# Fitting an antibody to a helix and its flanking loops

A binder at this site on a DUF4160 domain-containing protein from Gammaproteobacteria must satisfy two kinds of surface. A helix offers shallow, largely nonpolar ground rich in alanine, while the neighbouring loops present charges, aromatic rings and backbone groups that give up water at a cost.

Target sequence: MPSISMFYGLIVYMYFRDNRQHKLPHIHVRYQDEEVVVSISDGDVLEGRIPPAKMKLLQAWIELHKEELVADWALAATGEQPYKIEPLR

Starting antibody Fv: VH: EVQLVQSGAEVKKPGESLKISCKGSGYDFTYDVIGWVRQMPGKGLEWMGIILLEFSNTRYSPSFQGQVTISADKSITTAYLQWSSLKASDTAMYYCARYSVWGGPSEITLWGQGTLVTVSS VL: DIVMTQTPLSSPVTLGQPASISCRSSQSLKNEFGVNFLSWLQQRPGQPPRLLIYEASNRASGVPDRFSGSGAGTDFTLKISRVEAEDVGVYYCMQSFSGPITFGGGTKVEIK

Predicted starting complex, target first:
Amino acid sequence: MPSISMFYGLIVYMYFRDNRQHKLPHIHVRYQDEEVVVSISDGDVLEGRIPPAKMKLLQAWIELHKEELVADWALAATGEQPYKIEPLR
Amino acid sequence: EVQLVQSGAEVKKPGESLKISCKGSGYDFTYDVIGWVRQMPGKGLEWMGIILLEFSNTRYSPSFQGQVTISADKSITTAYLQWSSLKASDTAMYYCARYSVWGGPSEITLWGQGTLVTVSS
Amino acid sequence: DIVMTQTPLSSPVTLGQPASISCRSSQSLKNEFGVNFLSWLQQRPGQPPRLLIYEASNRASGVPDRFSGSGAGTDFTLKISRVEAEDVGVYYCMQSFSGPITFGGGTKVEIK
């Protein structure tokens, strides 16, 4: 699955049906060897972790692009390809 | 109650325009996907395309790209299917269907009652 | 587009006897997490379709346990263990793995 955004070493992925444990809209974010799964609705951590400074950047980006992330989730749910979302600047 | 309610049956002549509707009620459909499905008389189901109600983003099946217009009015949770110039071959039953992305395992469980469109000289 | 091939076209069945419907896809419907994006729909005469089975084998809410789905990847089966009069209609498989959503051609189940 291609990434939907990349910024400050963070790589953002979206999987509609990942391990059947996360039913709510969410994203997977990698930073180096670490990964965090976060809710789109509020940026809360569902699983994993990344360094706190990177987490702040990610949560800001989620808030700025929340509606685009929800739209991408809806597309992924029907087998359609999500849009790329503008990196955090 | 959660439901999709479609506009009534239509009898039209070739070359006329038509816009049919699918209104969601009983739940917040704002971030859901509405799909349109054609069923020609005595035939199977064909997916025509989808729309995200909140953003009016569309994806068309290749067979229907350029043949119909899918649109939405999010303020009234309504999706539309529209022809600029009907053909006799557009005679069919048209269903809308909801693909919910919030909660539960039953993402494709809600269908409108159908709108019969008859196009004849 | 993913092509969905359904057999048989028609399945006349004696009341109380089993029915079996096959669906084959032109490519795998299984994602990297092992989930198969295959659904079965039932359309009774004069009614809109309704969901019976999602993710190949999970019954939707309110669907009797005489309906079961199986299979993975490219080959899927819907079984009705004991056909009842209310099961008359057309059954469709549907994929949502890769857009656009596509359907099988349908299988008409009828009482003989």
């Amino acid at each position: 699955m291609p990434s939907i955004s990349m910024f400050y070493g963070l790589i953002v992925y979206m999987y509609f049906r990942d391990n059947r444990q996360h039913k709510l809209p969410h994203i997977h974010v990698r930073y180096q060897d670490e990964e965090v799964v976060v809710s789109i609705s509020d940026g809360d951590v569902l699983e994993g972790r990344i360094p706190p400074a990177k987490m702040k950047l990610l949560q800001a980006w989620i808030e700025l692009h929340k509606e685009e992330l929800v739209a991408d989730w809806a597309l992924a749910a029907t087998g359609e390809q999500p849009y790329k979302i503008e990196p955090l600047r | 109650e959660v439901q999709l309610v479609q506009s009534g049956a239509e009898v039209k002549k070739p070359g006329e325009s038509l816009k049919i509707s699918c209104k969601g009620s009983g739940y917040d459909f704002t971030y859901d996907v509405i799909g349109w499905v054609r069923q020609m008389p005595g035939k199977g189901l064909e997916w025509m395309g989808i729309i995200l109600l909140e953003f009016s983003n569309t994806r068309y099946s290749p067979s229907f790209q350029g043949q119909v217009t899918i649109s939405a009015d999010k303020s009234i949770t309504t999706a539309y299917l529209q022809w600029s110039s009907l053909k006799a071959s557009d005679t069919a039953m048209y269903y809308c269907a909801r693909y919910s992305v919030w909660g539960g395992p039953s993402e494709i469980t809600l269908w409108g009652q159908g709108t019969l469109v008859t196009v004849s000289s | 587009d993913i092509v969905m091939t359904q057999t048989p076209l028609s399945s006349p069945v004696t009341l109380g006897q089993p029915a079996s419907i096959s669906c084959r896809s032109s490519q795998s419907l299984k994602n990297e997490f092992g989930v198969n994006f295959l659904s079965w729909l039932q359309q009774r005469p004069g009614q809109p379709p309704r969901l019976l089975i999602y993710e190949a084998s999970n019954r939707a809410s309110g669907v009797p346990d005489r309906f079961s789905g199986s299979g993975a990847g490219t080959d899927f089966t819907l079984k009705i263990s004991r056909v009842e009069a209310e099961d008359v209609g057309v059954y469709y498989c549907m994929q949502s793995f890769s857009g656009p959503i596509t359907f099988g051609g349908g299988t008409k189940v009828e009482i003989k």

The prefixes H: and L: mark the antibody's heavy and light chains, each numbered sequentially, and unprefixed residues belong to the target. All structures here are computer models, and all effects on binding are predicted from them rather than measured.

## 1. H:Trp102, L:Ser98, L:Ile101

This design swaps H:tryptophan 102 to methionine, L:serine 98 to asparagine and L:isoleucine 101 to tyrosine. The tryptophan rests against Pro25, while the serine grazes Gly79 and the isoleucine Thr78.

Predicted binding is reduced, so the start remains the running best. No reliable pose emerges, leaving the cause open.

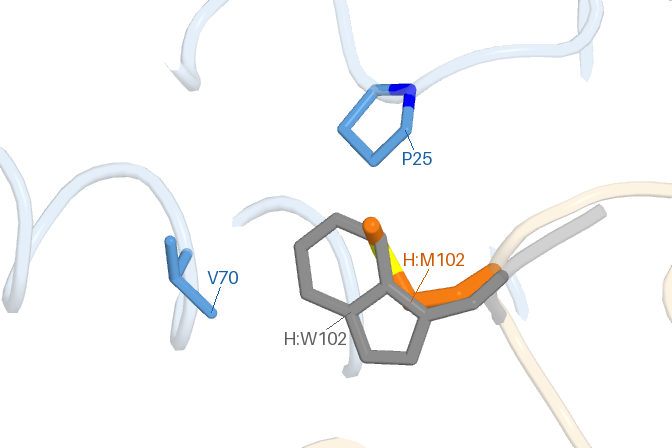
H:tryptophan 102 to methionine, with the old side chain gray, the new one orange, and target residues Pro25 and Val70 blue. The close-ups each come from a single predicted structure, whose polar contacts are dashed; the text counts only contacts that most of the models share.

## 2. H:Glu107, L:Glu32, L:Gly99

The swaps are H:glutamate 107 to isoleucine, L:glutamate 32 to asparagine and L:glycine 99 to histidine. Originally, H:Glu107 forms a salt bridge with Arg17, L:Glu32 meets Tyr15, and L:Gly99 hydrogen-bonds to Gly79, backbone to backbone.

The combination is expected to reduce affinity greatly. Its pose is uncertain, but the missing charge may matter, and histidine may obstruct the close backbone approach that glycine allows.

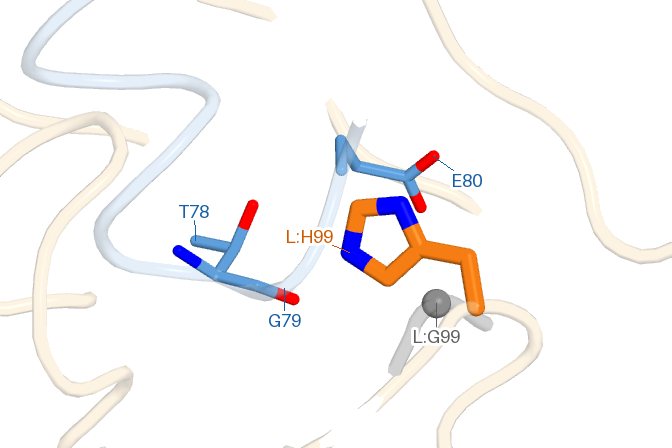
L:glycine 99 to histidine, overlaid on the earlier pose beside Thr78, Gly79 and Glu80.

## 3. H:Leu52, L:Gly99

Here H:leucine 52 to methionine accompanies L:glycine 99 to glutamine. The leucine covers Ala71, Ala74 and Leu75 on the helix, and the glycine pairs with Gly79.

Predicted binding is sharply reduced. The antibody cannot be placed reliably, though a second large loss involving L:Gly99 suggests little room for a side chain there.

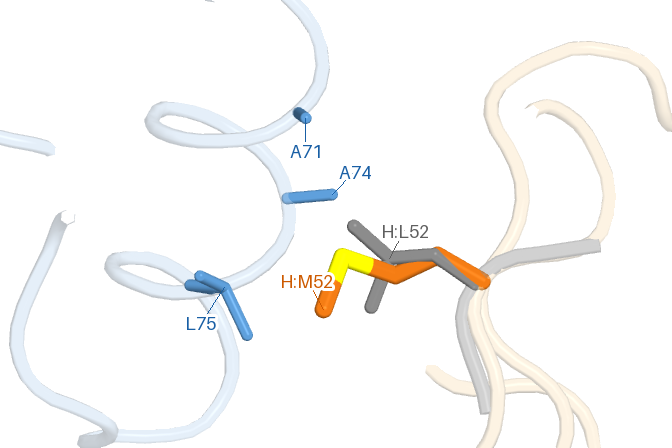
H:leucine 52 to methionine, overlaid on the earlier pose beside Ala71, Ala74 and Leu75.

## 4. H:Ile50, H:Leu52, L:Asn31

This design changes H:isoleucine 50 to serine, H:leucine 52 to tryptophan and L:asparagine 31 to glutamine. The isoleucine contacts Thr78, the leucine lies on the helix, and the asparagine hydrogen-bonds to the Arg17 backbone.

A large reduction in affinity is predicted, again without a dependable pose. Tryptophan may be too bulky against the helix, although either companion swap could contribute.

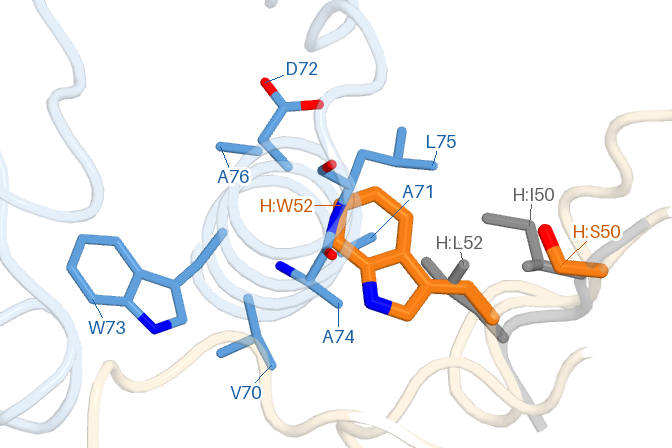
H:leucine 52 to tryptophan and H:isoleucine 50 to serine, overlaid on the earlier pose along Val70 through Ala76.

## 5. H:Arg59, L:Phe33

Two side chains shrink: H:arginine 59 to serine and L:phenylalanine 33 to alanine. The arginine lies against Leu75, forms a salt bridge with Glu80, and hydrogen-bonds to Tyr83 and the Gln81 backbone. The phenylalanine meets Tyr15 and Asp18.

Predicted binding is reduced, and the start still stands. The new geometry is unresolved, but such short replacements probably cannot reach the old partners.

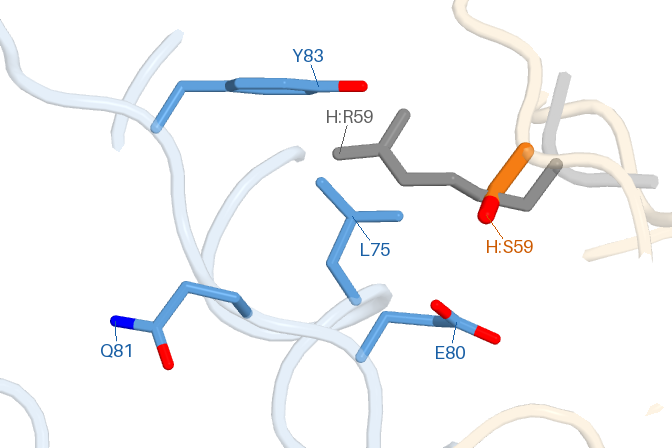
H:arginine 59 to serine, with Leu75, Glu80, Gln81 and Tyr83.

## 6. H:Asn57, L:Phe37

The swaps are H:asparagine 57 to isoleucine and L:phenylalanine 37 to leucine. The asparagine only brushes Tyr83, and the phenylalanine leans on Arg17.

Predicted binding is improved, making this the running best. H:Ile57 settles against Tyr83, and L:Leu37 retains the Arg17 contact. L:Asn31 gains a hydrogen bond to the Phe16 backbone, while H:Arg59 loses its bond to Gln81. A nonpolar neighbour for the tyrosine ring plausibly helps, though neither swap is tested alone.

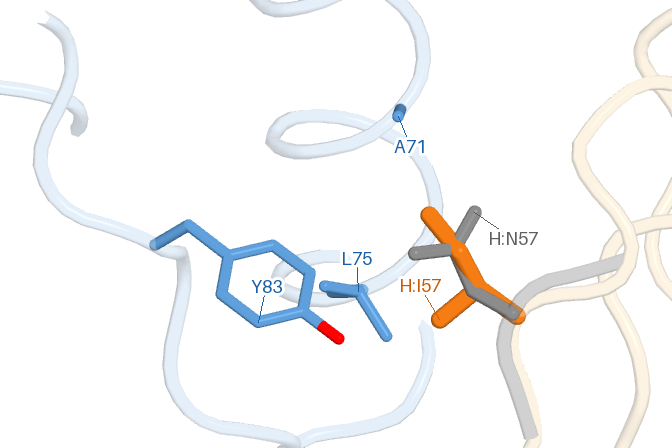
H:asparagine 57 to isoleucine, with Ala71, Leu75 and Tyr83.

## 7. H:Arg59, H:Trp102, L:Gly34

This design combines H:arginine 59 to asparagine, H:tryptophan 102 to isoleucine and L:glycine 34 to tyrosine. In the running best, the arginine touches Leu75 and Glu80 and hydrogen-bonds to Tyr83. The tryptophan spans Pro25, Ser41 and Val70, and the glycine has no steady partner.

These swaps are expected to reduce affinity and are dropped. H:Asn59 keeps the packing without the hydrogen bond, H:Ile102 merely skims Lys23 and Pro25, and L:Tyr34 finds no lasting contact. Packing along the helix also thins, so the shorter heavy-chain residues may loosen the whole patch.

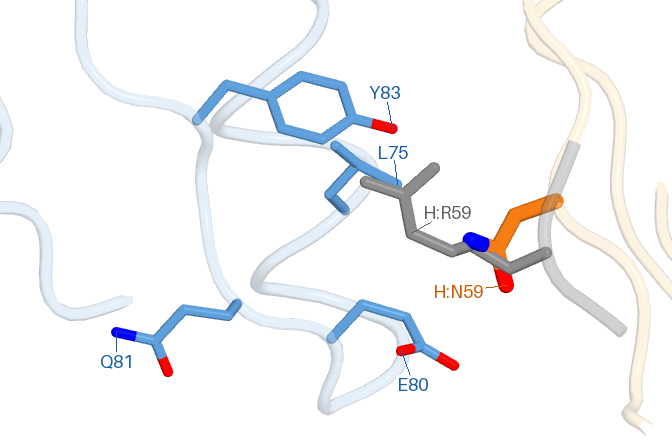
H:arginine 59 to asparagine, with Leu75, Glu80, Gln81 and Tyr83.

## 8. H:Gly104, H:Ser106

Both swaps fall in the heavy chain's third binding loop: H:glycine 104 to aspartate and H:serine 106 to isoleucine. The glycine grazes Lys23, and the serine sits against Phe16.

The pair is expected to enhance affinity and joins the running best. H:Ile106 still contacts Phe16 and hydrogen-bonds through its backbone to Arg17. H:Asp104 has no steady partner in this model, and H:Ile50 leaves Thr78. The branched isoleucine may help hold the loop where its backbone can meet the arginine.

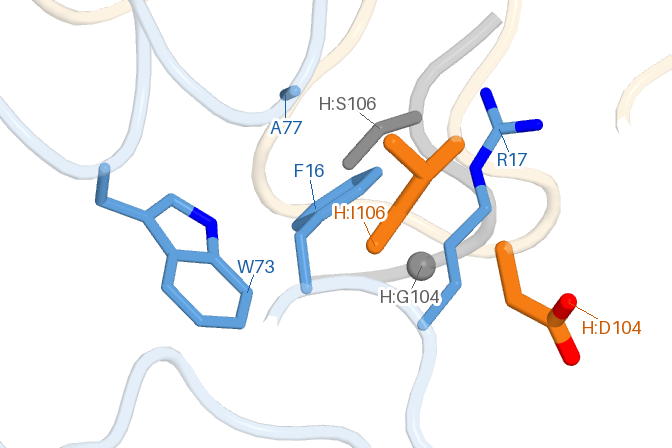
H:serine 106 to isoleucine and H:glycine 104 to aspartate, with Phe16, Arg17, Trp73 and Ala77.

## 9. H:Tyr99, L:Val35, L:Ile101

The swaps are H:tyrosine 99 to isoleucine, L:valine 35 to isoleucine and L:isoleucine 101 to tryptophan. The tyrosine hydrogen-bonds to Arg17 and covers Thr78. L:Val35 lightly touches Arg17 and Asn19, as L:Ile101 does Thr78.

Predicted binding is improved, and all three are carried forward. H:Ile99 hardly reaches Thr78, but L:Trp101 lies against that residue and hydrogen-bonds to its backbone. L:Ile35 reaches Arg20 and H:Ile106 gains Ala77, while H:Val33 loses its packing with Thr78 and L:Asn31 its bond to Phe16. Tryptophan, offering both a broad ring and an NH donor, may take over space the tyrosine vacates.

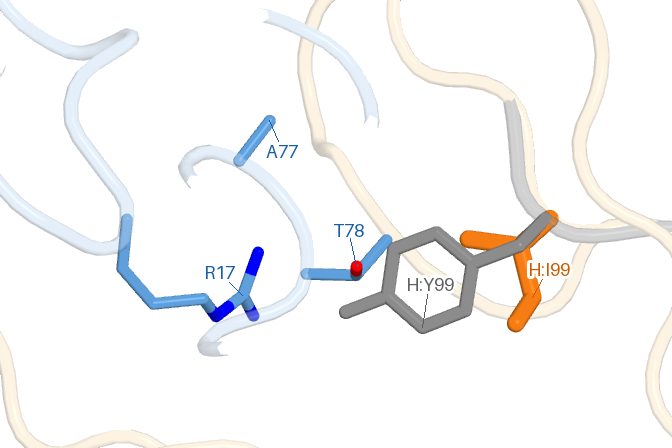
H:tyrosine 99 to isoleucine, with Arg17, Ala77 and Thr78.

## 10. H:Asp28, H:Ile106, L:Phe97

This design changes H:aspartate 28 to serine, H:isoleucine 106 to serine and L:phenylalanine 97 to leucine. The isoleucine now touches Arg17, Asn19 and Ala77 and retains its backbone bond. The aspartate has no regular contact, and the phenylalanine skims Arg17 and Gly79.

Predicted binding is reduced relative to the running best. Neither serine engages the target steadily, and L:Leu97 keeps the same faint contacts, making the missing isoleucine the likeliest cause.

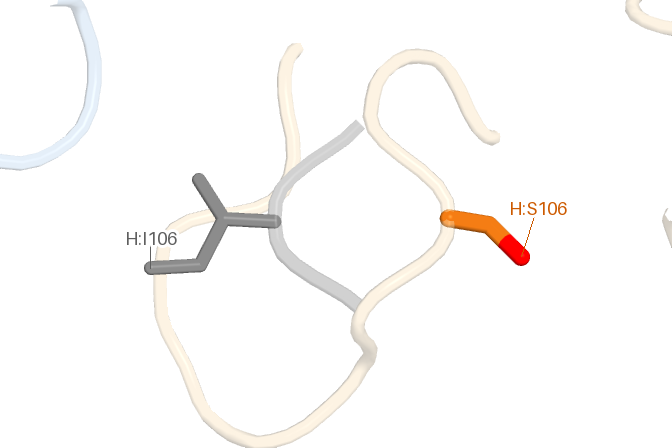
H:isoleucine 106 to serine, with the old binder overlaid on the new pose and no target residue near enough to draw.

## 11. H:Val33, L:Leu37, L:Ser96

Three side chains grow: H:valine 33 to isoleucine, L:leucine 37 to tyrosine and L:serine 96 to arginine. The valine grazes Ala74 and Thr78. The leucine rests on Arg17, to which the serine hydrogen-bonds through backbone and side chain.

The swaps are expected to reduce affinity severely. H:Ile33 meets Ala74, L:Tyr37 only brushes Phe16, and L:Arg96 bonds to the Ala77 backbone. Arg17 loses these light-chain partners and its bond to H:Ile106, suggesting that added bulk and positive charge displace it.

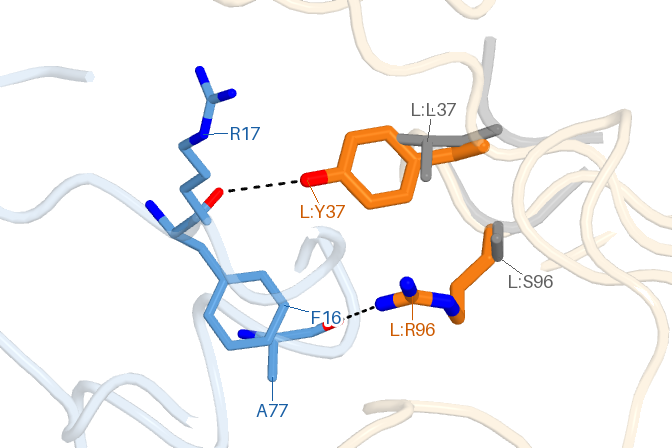
L:serine 96 to arginine and L:leucine 37 to tyrosine, with Phe16, Arg17 and Ala77.

## 12. H:Ile57, L:Glu55

Here H:isoleucine 57 to alanine accompanies L:glutamate 55 to aspartate. The isoleucine bridges Leu75 and Tyr83, while the glutamate just reaches Asn19 and Arg20.

Predicted binding is reduced. H:Ala57 keeps only a glancing contact with Tyr83, and L:Asp55 has no steady partner. Lost nonpolar packing is a likely explanation, consistent with design 6.

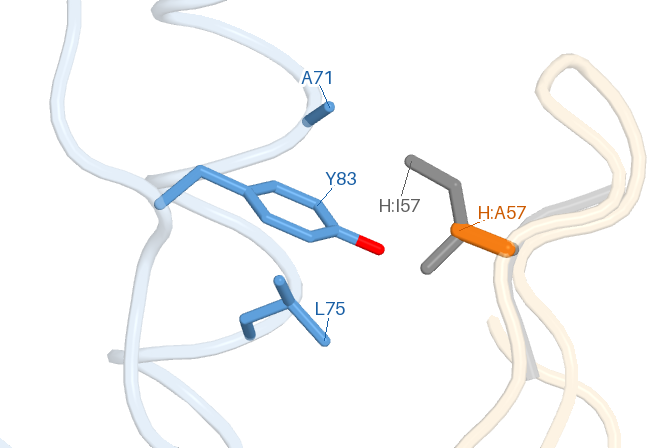
H:isoleucine 57 to alanine, with Ala71, Leu75 and Tyr83.

## 13. H:Ile106, L:Ser98, L:Trp101

The swaps are H:isoleucine 106 to leucine, L:serine 98 to glutamine and L:tryptophan 101 to leucine. The isoleucine contacts Arg17, Asn19 and Ala77, the serine grazes Gly79, and the tryptophan holds Thr78.

Together they are expected to reduce affinity. H:Leu106 keeps the backbone bond but loses the packing, and L:Gln98 adds nothing. L:Leu101 scarcely meets Thr78, and its side chain cannot hydrogen-bond. H:Val33 and H:Ile99 close on Thr78, apparently without compensating. Shape seems to matter beyond hydrophobicity alone.

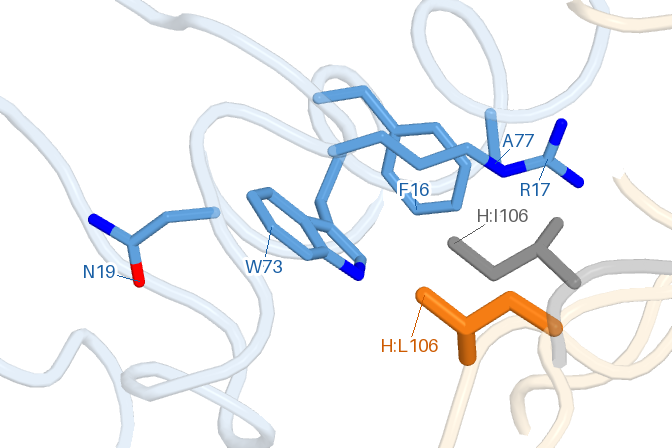
H:isoleucine 106 to leucine, with Phe16, Arg17, Asn19, Trp73 and Ala77.

## 14. H:Arg59, H:Trp102

This design swaps H:arginine 59 to tryptophan and H:tryptophan 102 to phenylalanine. In the running best, the arginine lies along Leu75 and Glu80, bonding to Tyr83 and once more to the Gln81 backbone. H:Trp102 covers Pro25 and Val70.

Predicted binding is greatly reduced. Both replacements keep their packing partners, but the arginine's hydrogen bonds vanish, H:Leu52 loses Leu75 and H:Ile57 loses Tyr83. A rigid indole at H:59 may both miss the polar partners and crowd its neighbours.

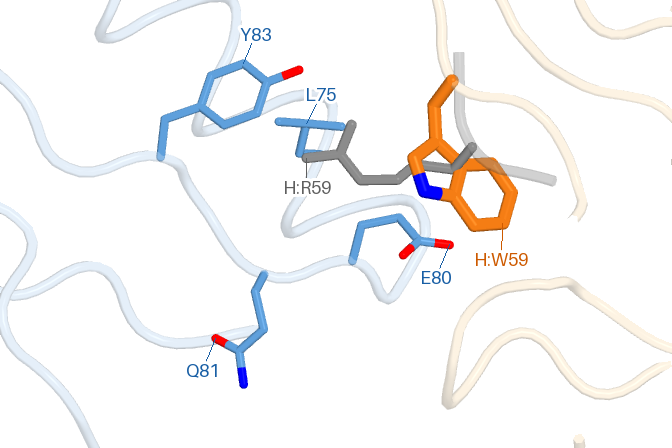
H:arginine 59 to tryptophan, with Leu75, Glu80, Gln81 and Tyr83.

## 15. H:Pro105, L:Trp101

The swaps are H:proline 105 to isoleucine and L:tryptophan 101 to arginine. The proline brushes Asn19, while the tryptophan covers Thr78 and bonds to its backbone.

Predicted binding is reduced. H:Ile105 makes no steady contact, L:Arg101 brings positive charge close to Arg17, and L:Ser96 loses its backbone bond to that residue. Repulsion probably compounds the loss of the indole.

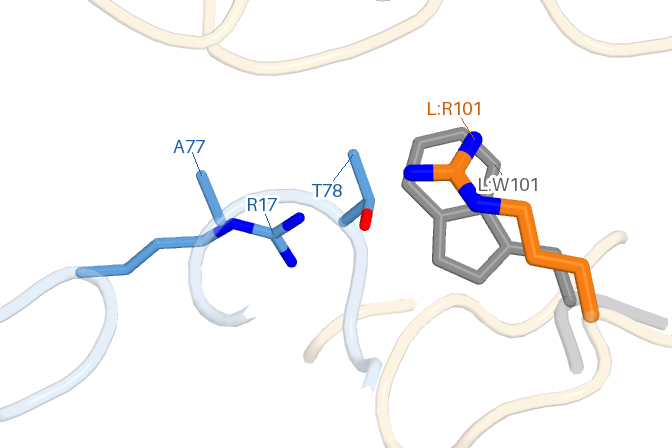
L:tryptophan 101 to arginine, with Arg17, Ala77 and Thr78.

## What the target asks of a binder

Design 9 is the best overall, with predicted binding greatly improved over the start. It carries H:Ile57, H:Ile99, H:Asp104, H:Ile106, L:Ile35, L:Leu37 and L:Trp101. In its model, H:Asp104 also hydrogen-bonds to Asn19 and touches Lys23.

Final sequence: VH: EVQLVQSGAEVKKPGESLKISCKGSGYDFTYDVIGWVRQMPGKGLEWMGIILLEFSITRYSPSFQGQVTISADKSITTAYLQWSSLKASDTAMYYCARISVWGDPIEITLWGQGTLVTVSS VL: DIVMTQTPLSSPVTLGQPASISCRSSQSLKNEFGINLLSWLQQRPGQPPRLLIYEASNRASGVPDRFSGSGAGTDFTLKISRVEAEDVGVYYCMQSFSGPWTFGGGTKVEIK

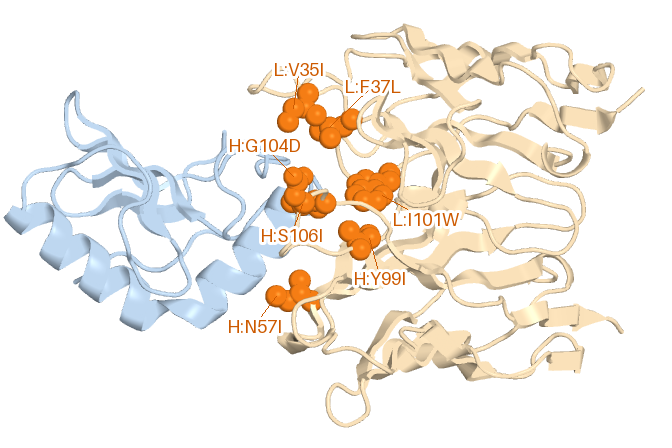
The final complex, with the target pale blue, the binder pale orange and side chains that differ from the start as orange spheres.

Along the helix and Tyr83, the predictions favor medium-sized aliphatic residues, H:Leu52 and H:Ile57, beside the long hydrogen-bond donor H:Arg59. They favor tryptophan at H:102 against Pro25 and at L:101 against Thr78, and glycine at L:99, where the backbones meet. Around Arg17, they favor packing from H:Ile106 and L:Leu37, with the small, polar L:Ser96 supplying hydrogen bonds.

Because the swaps come in groups, each preference is an inference. Taken together, the predictions argue against shortening the main contact residues, putting bulky rings at H:52 or H:59, adding a side chain at L:99, or placing positive charge beside Arg17.